# A minibinder for a tail terminator protein

The target, a tail terminator from a marine sediment metagenome, or possibly one domain of it: MTQIVDARKAIIEILKADADTTTEVQGRVFGDELPRSETDAMPRKAVVISPAGGTPLSYTTGTLPLETQRLDVFCYGGTLYEAEEVRRAVYGALRAVERQVIAGVLVHWARPAGGAMSGRDPDADWPLKWNSWQILADERAAA

The starting design, a 65-residue minibinder: RRRRSRRERRRYRRFVRRLSQFQFENGYGDDSDPDEVRRAMRREFGPEFDYISREYDIDFDFPYR

Co-folded model of the target and the binder:
């Protein structure tokens, strides 16, 4: 049956390894929320990845059922232009994902799961752009 | 600009997740008409969509094409 798969951790590590993304945000790729030390330095370029919820889609390949996870990927910048520069780098990195093992997770693919939105973060009106991604992933170590 | 309470931040995050889920469930994407998406969201979420969108400048004017 489905194991607890940390697709968020895998995506964080994929982005931290991507040259275009790190050119924009360096090591500032976080799960769930910005750390307090980072909020003191905002607004600036950063990525936050949160679970998006919803019902996973189930796939069967051979005898192993697989489930997707949806993640919201929030891209911050000092302006909406900068946030879009971050989002384009992240989009390129995630569109290029091929089957790989990273952070103990077998990632099969990543696909956009909704259109891009823009807005302001509630904490301090920081510009951000975001969209969802659907990730098909598997717990490699749990086999 | 005003600092938001924890309750307000939770409301915002919940709503953003609902917007993302709504797009996914209805097959909206970067190739969708932003005005159609906005109208559909307004119909689904009612006045709350108008309040949150205005308060946080939420917009759909950036699709890939």
């Amino acid at each position: 049956m489905t194991q607890i798969v940390d697709a968020r951790k895998a995506i964080i590590e994929i982005l931290k390894a991507d040259a275009d993304t790190t050119t924009e945000v360096q090591g500032r790729v976080f799960g769930d929320e910005l750390p307090r030390s980072e909020t003191d330095a905002m607004p600036r370029k950063a990525v936050v990845i949160s679970p998006a919820g919803g019902t996973p889609l189930s796939y069967t390949t051979g005898t192993l059922p697989l489930e997707t996870q949806r993640l919201d990927v929030f891209c911050y910048g000092g302006t909406l232009y900068e946030a879009e520069e971050v989002r384009r780098a992240v989009y390129g990195a995630l569109r290029a994902v091929e089957r790989q093992v990273i952070a103990g997770v077998l990632v099969h693919w990543a696909r956009p799961a909704g259109g891009a939105m823009s807005g302001r973060d509630p904490d301090a009106d920081w510009p951000l752009k975001w969209n969802s991604w659907q990730i098909l992933a598997d717990e490699r170590a749990a086999a | 600009r005003r600092r938001r309470s924890r309750r307000e931040r939770r409301r915002y995050r919940r709503f953003v997740r609902r917007l993302s889920q709504f797009q996914f469930e209805n097959g909206y994407g970067d190739d969708s008409d932003p005005d159609e998406v906005r109208r559909a969201m307004r119909r689904e979420f009612g006045p709350e969509f108008d309040y949150i969108s205005r308060e946080y400048d939420i917009d759909f004017d950036f699709p890939y094409r």

The site is a face of the target's β-sheet and its adjoining loops. The binder's first helix lies across target Asp72, Phe74 and Trp130, while a short binder strand pairs with the target strand around Ser118. Target Pro122 sits in a nearby loop, and a helix carrying target Arg87 and Tyr91 borders the site. All structures and binding effects described here are computed, and none is measured.

Candidate 1. The binder receives Arg17Trp, Leu19Ser, Phe62Asp and Tyr64Gln. Leu19 rests against target Met117, while the other three only graze the target. Together the changes are predicted to impair binding severely. No reliable bound structure emerges, so lost nonpolar contact at Met117 is only one possible cause. The starting design stays.

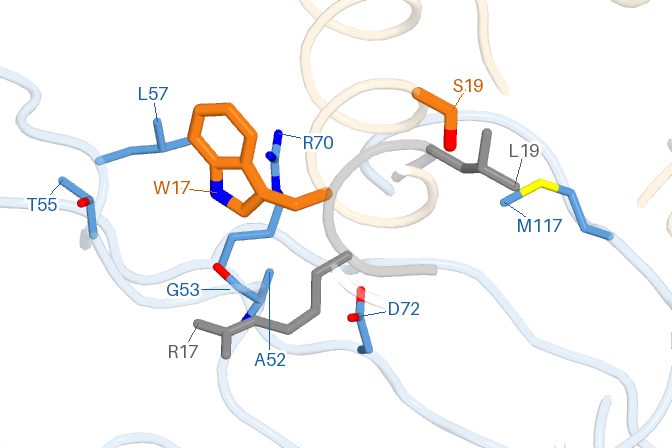
Arg17Trp and Leu19Ser near target Ala52, Asp72 and Met117, with old side chains gray, new ones orange and target residues blue. In every panel, a dashed line is a polar contact in that particular model; some don't hold up in repeat predictions, and the text doesn't count them.

Candidate 2. Asp57Glu lengthens a binder loop residue that forms a salt bridge with target Arg120. Predicted binding is essentially unchanged. Glutamate keeps the bridge, suggesting that either acid can reach the flexible arginine, and binder Asp61 gains a backbone hydrogen bond to target Ala116. The change is not kept.

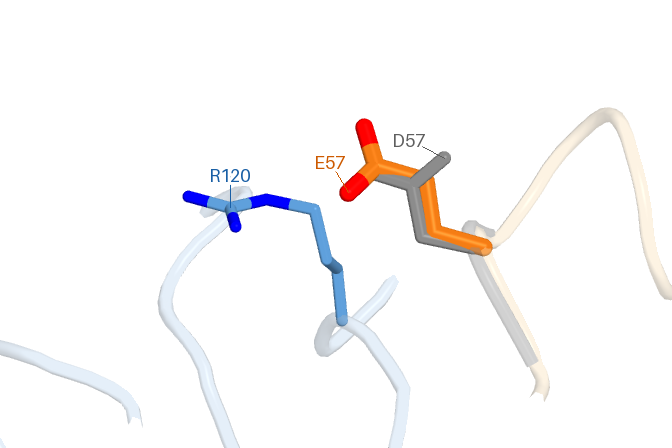
Asp57Glu beside target Arg120.

Candidate 3. Phe24Leu, Gly29Thr, Phe62Glu and Tyr64Gln enter together. Binder Phe24 lies against target Leu57, Arg70, Ala113 and Gln134; the others make only glancing contact. The set is predicted to impair binding and is dropped. Leucine may cover that patch less well than a flat ring, but the modelled complex is too uncertain to single out any change.

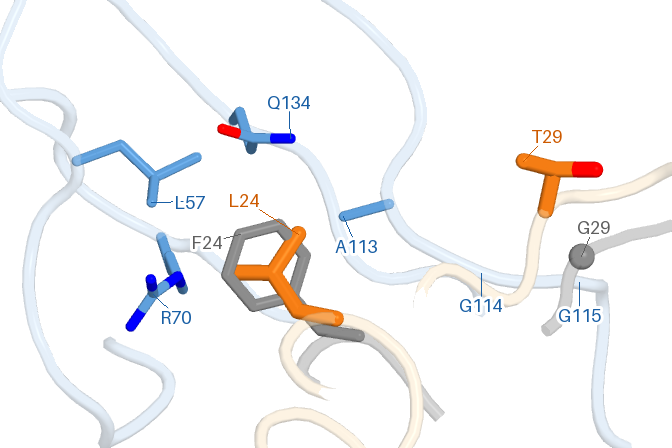
Phe24Leu and Gly29Thr near target Leu57, Arg70, Gly114 and Gln134.

Candidate 4. Arg13Ala shortens a binder helix residue that brushes target Glu33, and Asp61Pro alters a strand residue that brushes target Ser118. This pair is predicted to impair binding, again without a dependable bound structure, and is discarded. Proline lacks the backbone NH used in strand pairing, which offers a plausible but untested explanation.

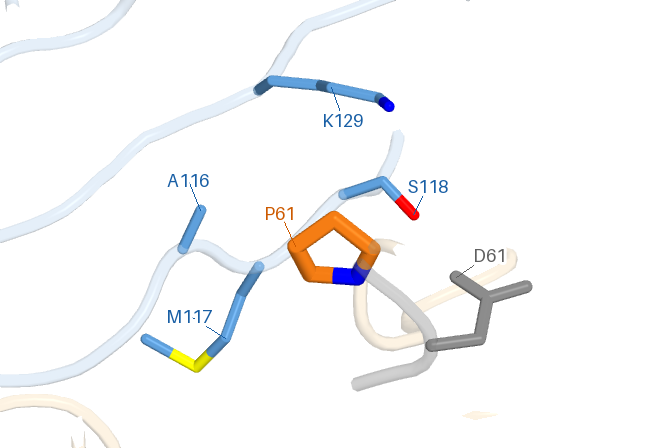
Asp61Pro near target Ala116, Met117, Ser118 and Lys129.

Candidate 5. Asp57Gly removes the binder side chain that pairs with target Arg120. The prediction shows no appreciable change in binding. Glycine merely skims target Ser118 and Gly119, and binder Asp61 again bonds to the target Ala116 backbone. The salt bridge appears dispensable, perhaps because water competes for its charges. The starting design remains the best design so far.

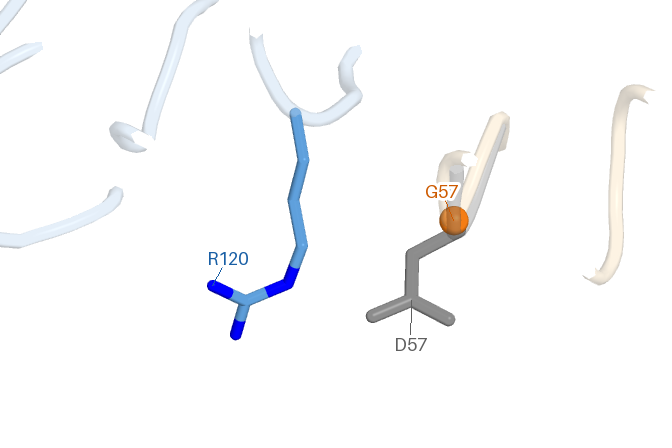
Asp57Gly beside target Arg120.

Candidate 6. Tyr12Trp replaces a binder helix residue that leans on target Pro122 and hydrogen-bonds to the backbone of target Arg120. It is predicted to improve binding. Tryptophan gives up that bond but reaches target Leu128 as well as Pro122, so broader nonpolar coverage probably outweighs the loss. Elsewhere, binder Asp30 gains a hydrogen bond to target Tyr91. Trp12 is carried forward.

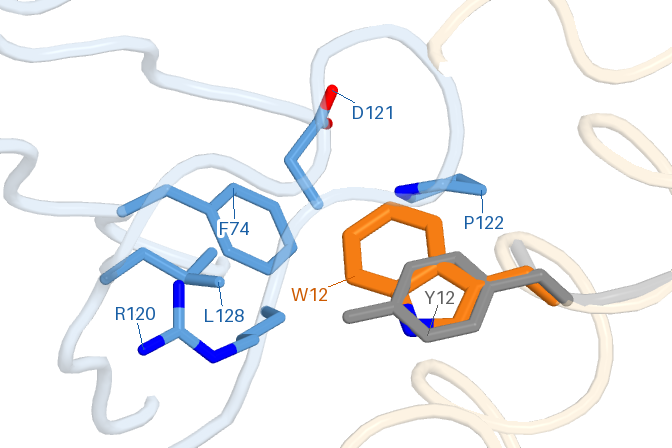
Tyr12Trp among target Phe74, Arg120, Pro122 and Leu128.

Candidate 7. Asp30Val is combined with Tyr56His. Binder Asp30 hydrogen-bonds to target Tyr91 and the Ala116 backbone; binder Tyr56 touches target Pro122 and pairs its backbone with Arg120. The combination is predicted to impair binding greatly and is not kept. Histidine preserves those contacts and adds a bond to the Arg120 backbone, whereas valine only touches Tyr91. Losing the Asp30 bonds with little in return may be costly, although the two effects cannot be separated.

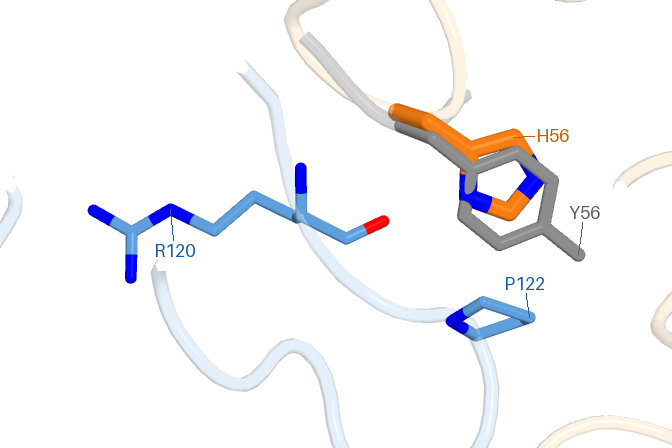
Tyr56His beside target Arg120 and Pro122.

Candidate 8. Gln23Tyr accompanies Tyr56Phe. Binder Gln23 lies against target Gly114 and hydrogen-bonds to the Gly115 backbone, while Tyr56 meets target Arg120 and Pro122. The prediction is that they impair binding, and both are dropped. Phe56 retains its contacts, but Tyr23 covers the glycines without the hydrogen bond, and binder Leu19 leaves target Met117. An amide may suit this exposed backbone better than a bulky ring.

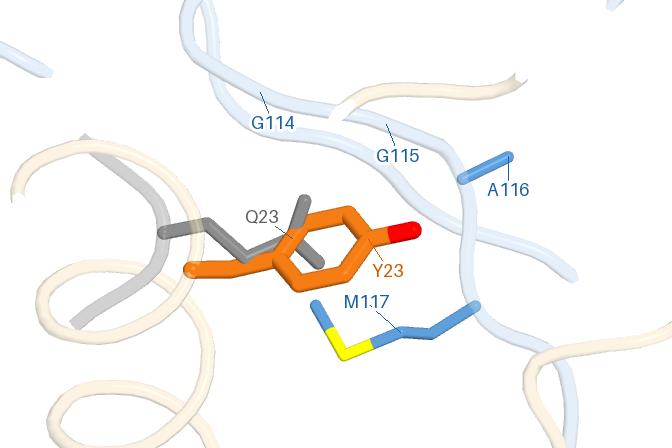
Gln23Tyr near target Gly114, Gly115, Ala116 and Met117.

Candidate 9. Trp12Tyr restores the original residue where the binder now spans target Pro122 and Leu128, and Ile58Leu reshapes a side chain touching target Trp130. These changes are predicted to impair binding sharply. Tyr12 loses Leu128 without recovering its bond to Arg120, while Leu58 still meets Trp130. Candidate 6 suggests that the smaller ring explains part of the loss, and leucine may add to it. Trp12 and Ile58 stay.

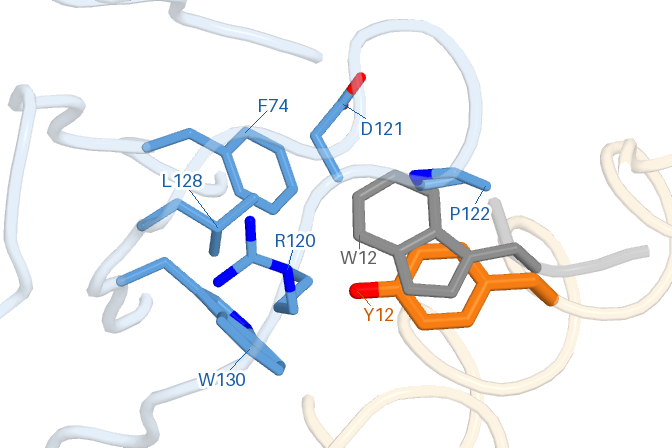
Trp12Tyr among target Phe74, Pro122, Leu128 and Trp130.

Candidate 10. Arg2Ser alters a binder residue that grazes target Asp123 and Ala124, and Phe24Tyr adds a hydroxyl to the ring lying on target Leu57, Arg70, Ala113 and Gln134. The pair is predicted to impair binding and is set aside. Tyr24 hydrogen-bonds to Gln134 but loses Leu57, possibly a poor exchange. Ser2 still skims Asp123, and its share is unknown.

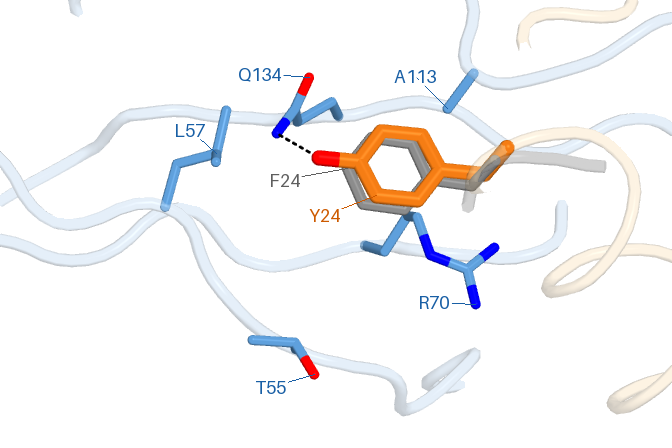
Phe24Tyr near target Leu57, Arg70, Ala113 and Gln134.

Candidate 11. Val16Thr swaps a methyl for a hydroxyl where the binder helix meets target Phe74 and Trp130. This single change is predicted to improve binding. Threonine keeps only Trp130, but binder Arg13 gains a salt bridge with target Asp72 and a hydrogen bond to the Pro51 backbone, and binder Arg9 pairs with target Asp121. The benefit may therefore be indirect, with a more polar neighbor helping Arg13 settle. Thr16 joins the best design so far.

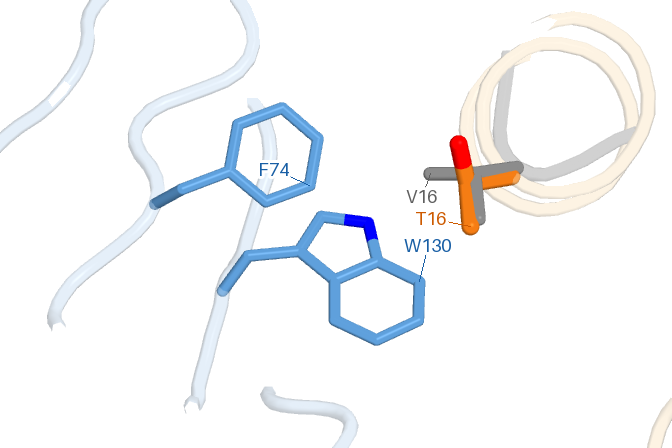
Val16Thr beside target Phe74 and Trp130.

Candidate 12. Arg2Leu comes with Arg13His. Binder Arg2 only brushes target Asp123, whereas Arg13 now hydrogen-bonds to target Ser50 and the Pro51 backbone, lies against Phe74 and pairs with Asp72. The changes are predicted to impair binding, so both arginines stay. Leu2 remains peripheral, and His13 only grazes Ser50 and Phe74. Histidine, shorter and mostly uncharged, probably cannot sustain the arginine's network.

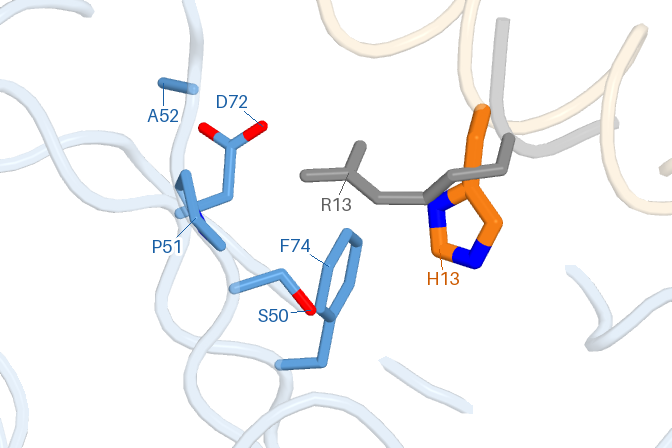
Arg13His near target Ser50, Pro51, Asp72 and Phe74.

Candidate 13. Asp30Phe replaces a binder loop residue whose remaining hydrogen bond is to the target Ala116 backbone, and Ser53Thr alters one with no lasting target contact. Together they are predicted to improve binding. Phe30 nestles among target Arg87, Tyr91, Pro112, Gly115, Ala116 and Asn131, while Thr53 stays clear of the target. Filling this recess between helix and sheet is the likelier cause, although it is not isolated here. Both changes are carried forward.

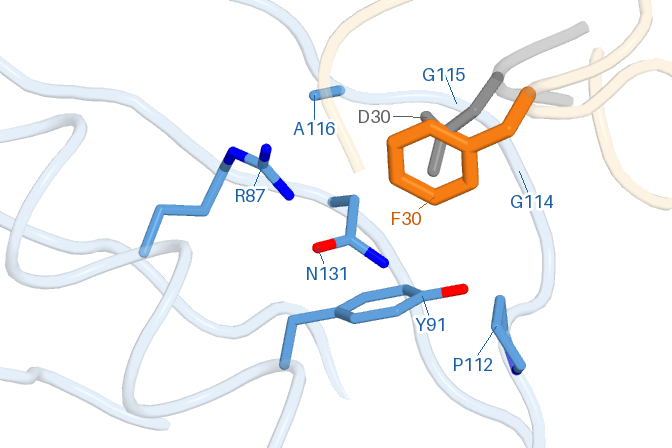
Asp30Phe among target Arg87, Tyr91, Pro112, Ala116 and Asn131.

Candidate 14. Arg2Pro changes a binder residue that by now has no persistent contact with the target. Binding is predicted to stay about the same. Proline makes no lasting contact either, although binder Arg4 gains a salt bridge with target Asp125. Position 2 seems tolerant, which points toward the accompanying changes in candidates 10 and 12. Arg2 is retained.

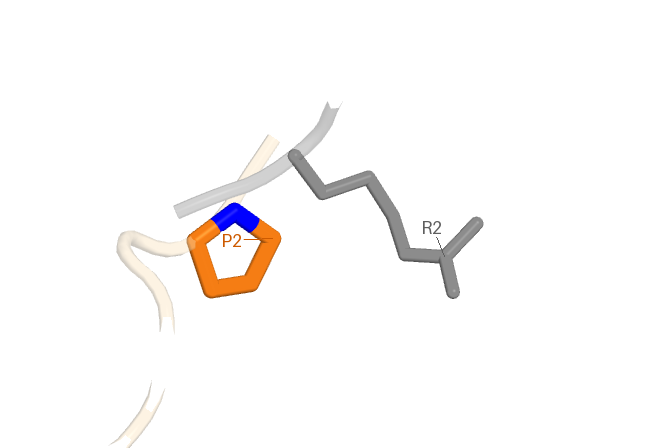
Arg2Pro, with the old binder laid onto the new pose and no target residue close enough to draw.

Candidate 15. Phe30Leu puts a smaller, aliphatic binder side chain in the recess beside target Tyr91. It is predicted to impair binding. Leucine still touches target Tyr91, Pro112, Gly115 and Ala116, but no longer Arg87 or Asn131. Nonpolar character alone thus seems insufficient, and the ring's reach and flat face probably matter. Phe30 stays.

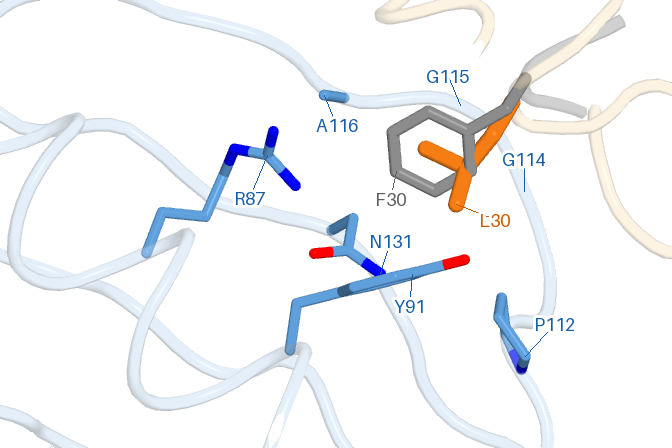
Phe30Leu among target Arg87, Tyr91, Pro112, Ala116 and Asn131.

Candidate 16. The binder receives Ser20Ile, Phe24Trp, Phe60Ile and Asp61Tyr. Ser20 hydrogen-bonds to target Asp72, Phe24 covers target Leu57, Arg70 and Gln134, Phe60 touches target Met117, and Asp61 bonds to target Ala116, Ser118 and Lys129. The set is predicted to impair binding heavily and is discarded. Ile20 abandons Asp72 for Met117, which Ile60 still touches but binder Leu19 loses. Trp24 leaves Arg70, and Tyr61 trades the Lys129 salt bridge for hydrogen bonds to target Glu84 and Arg87. Added bulk may unsettle the helix, but no single change can be blamed.

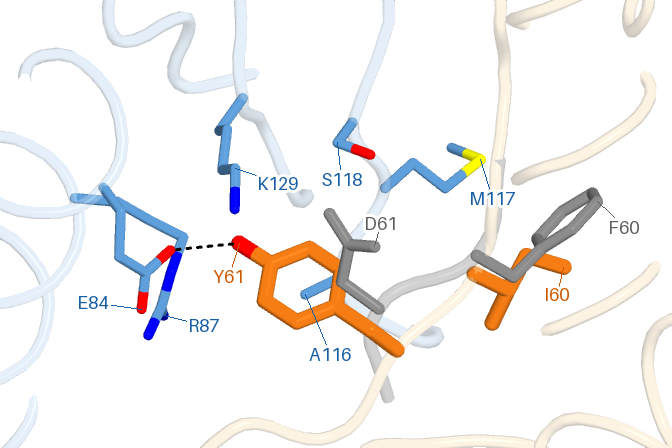
Asp61Tyr and Phe60Ile near target Glu84, Arg87, Met117 and Lys129.

Candidate 17. Asp31Gly, Pro47Ser, Pro63Asp and Arg65Gln are made together. Of these binder residues, only Arg65 touches the target, lightly, at Arg88 and Tyr91. The combination is predicted to improve binding. Gln65 hydrogen-bonds to target Arg87 and rests against Tyr91, while the other three make no steady contact. A neutral amide may suit this arginine-rich edge better than another positive charge, though effects on the binder's own shape could also contribute. All four changes are kept.

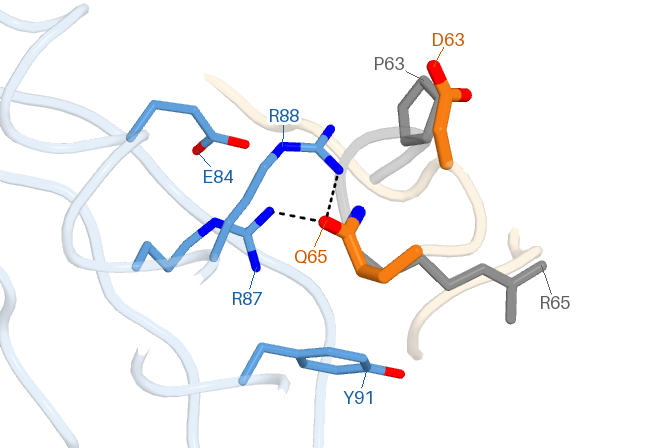
Arg65Gln and Pro63Asp near target Glu84, Arg87, Arg88 and Tyr91.

Candidate 17 is the best design overall, and is predicted to improve binding greatly over the start, with a confidently modelled interface. It carries Tyr12Trp, Val16Thr, Asp30Phe, Asp31Gly, Pro47Ser, Ser53Thr, Pro63Asp and Arg65Gln.

Its sequence is: RRRRSRRERRRWRRFTRRLSQFQFENGYGFGSDPDEVRRAMRREFGSEFDYITREYDIDFDFDYQ

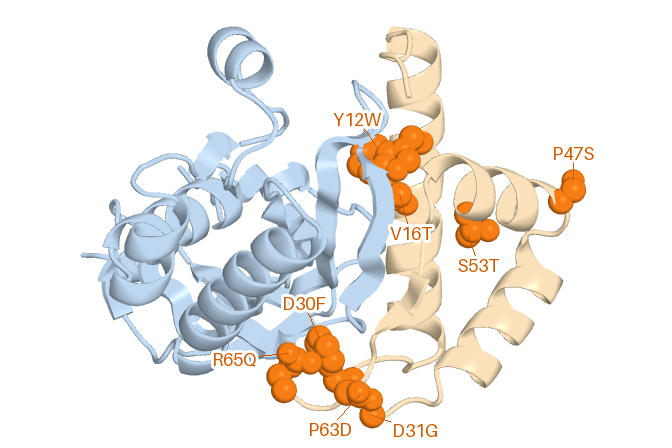
The final complex, with the target pale blue, the binder pale orange and side chains that differ from the start as orange spheres.

The predictions favor aromatic anchors matched to their sites: binder Trp12 against target Pro122 and Leu128, Phe30 beside target Tyr91 and, less certainly, Phe24 over target Leu57 and Arg70. Between them, they favor threonine at binder position 16 on target Trp130, with a long, positive Arg13 reaching target Asp72. The favored designs also keep hydrogen bonds from binder Ser20 and Gln23, nonpolar contacts from binder Leu19, Ile58 and Phe60, and backbone pairing along target Ala116, Ser118 and Arg120. A neutral polar residue at position 65 may help, while positions 2 and 57 appear tolerant.

The predictions argue against shrinking the rings at binder positions 12 and 30. More tentatively, since these changes come in groups, they disfavor shortening Arg13, putting proline in the pairing strand, and replacing Ser20 or Gln23 with bulkier, less polar side chains.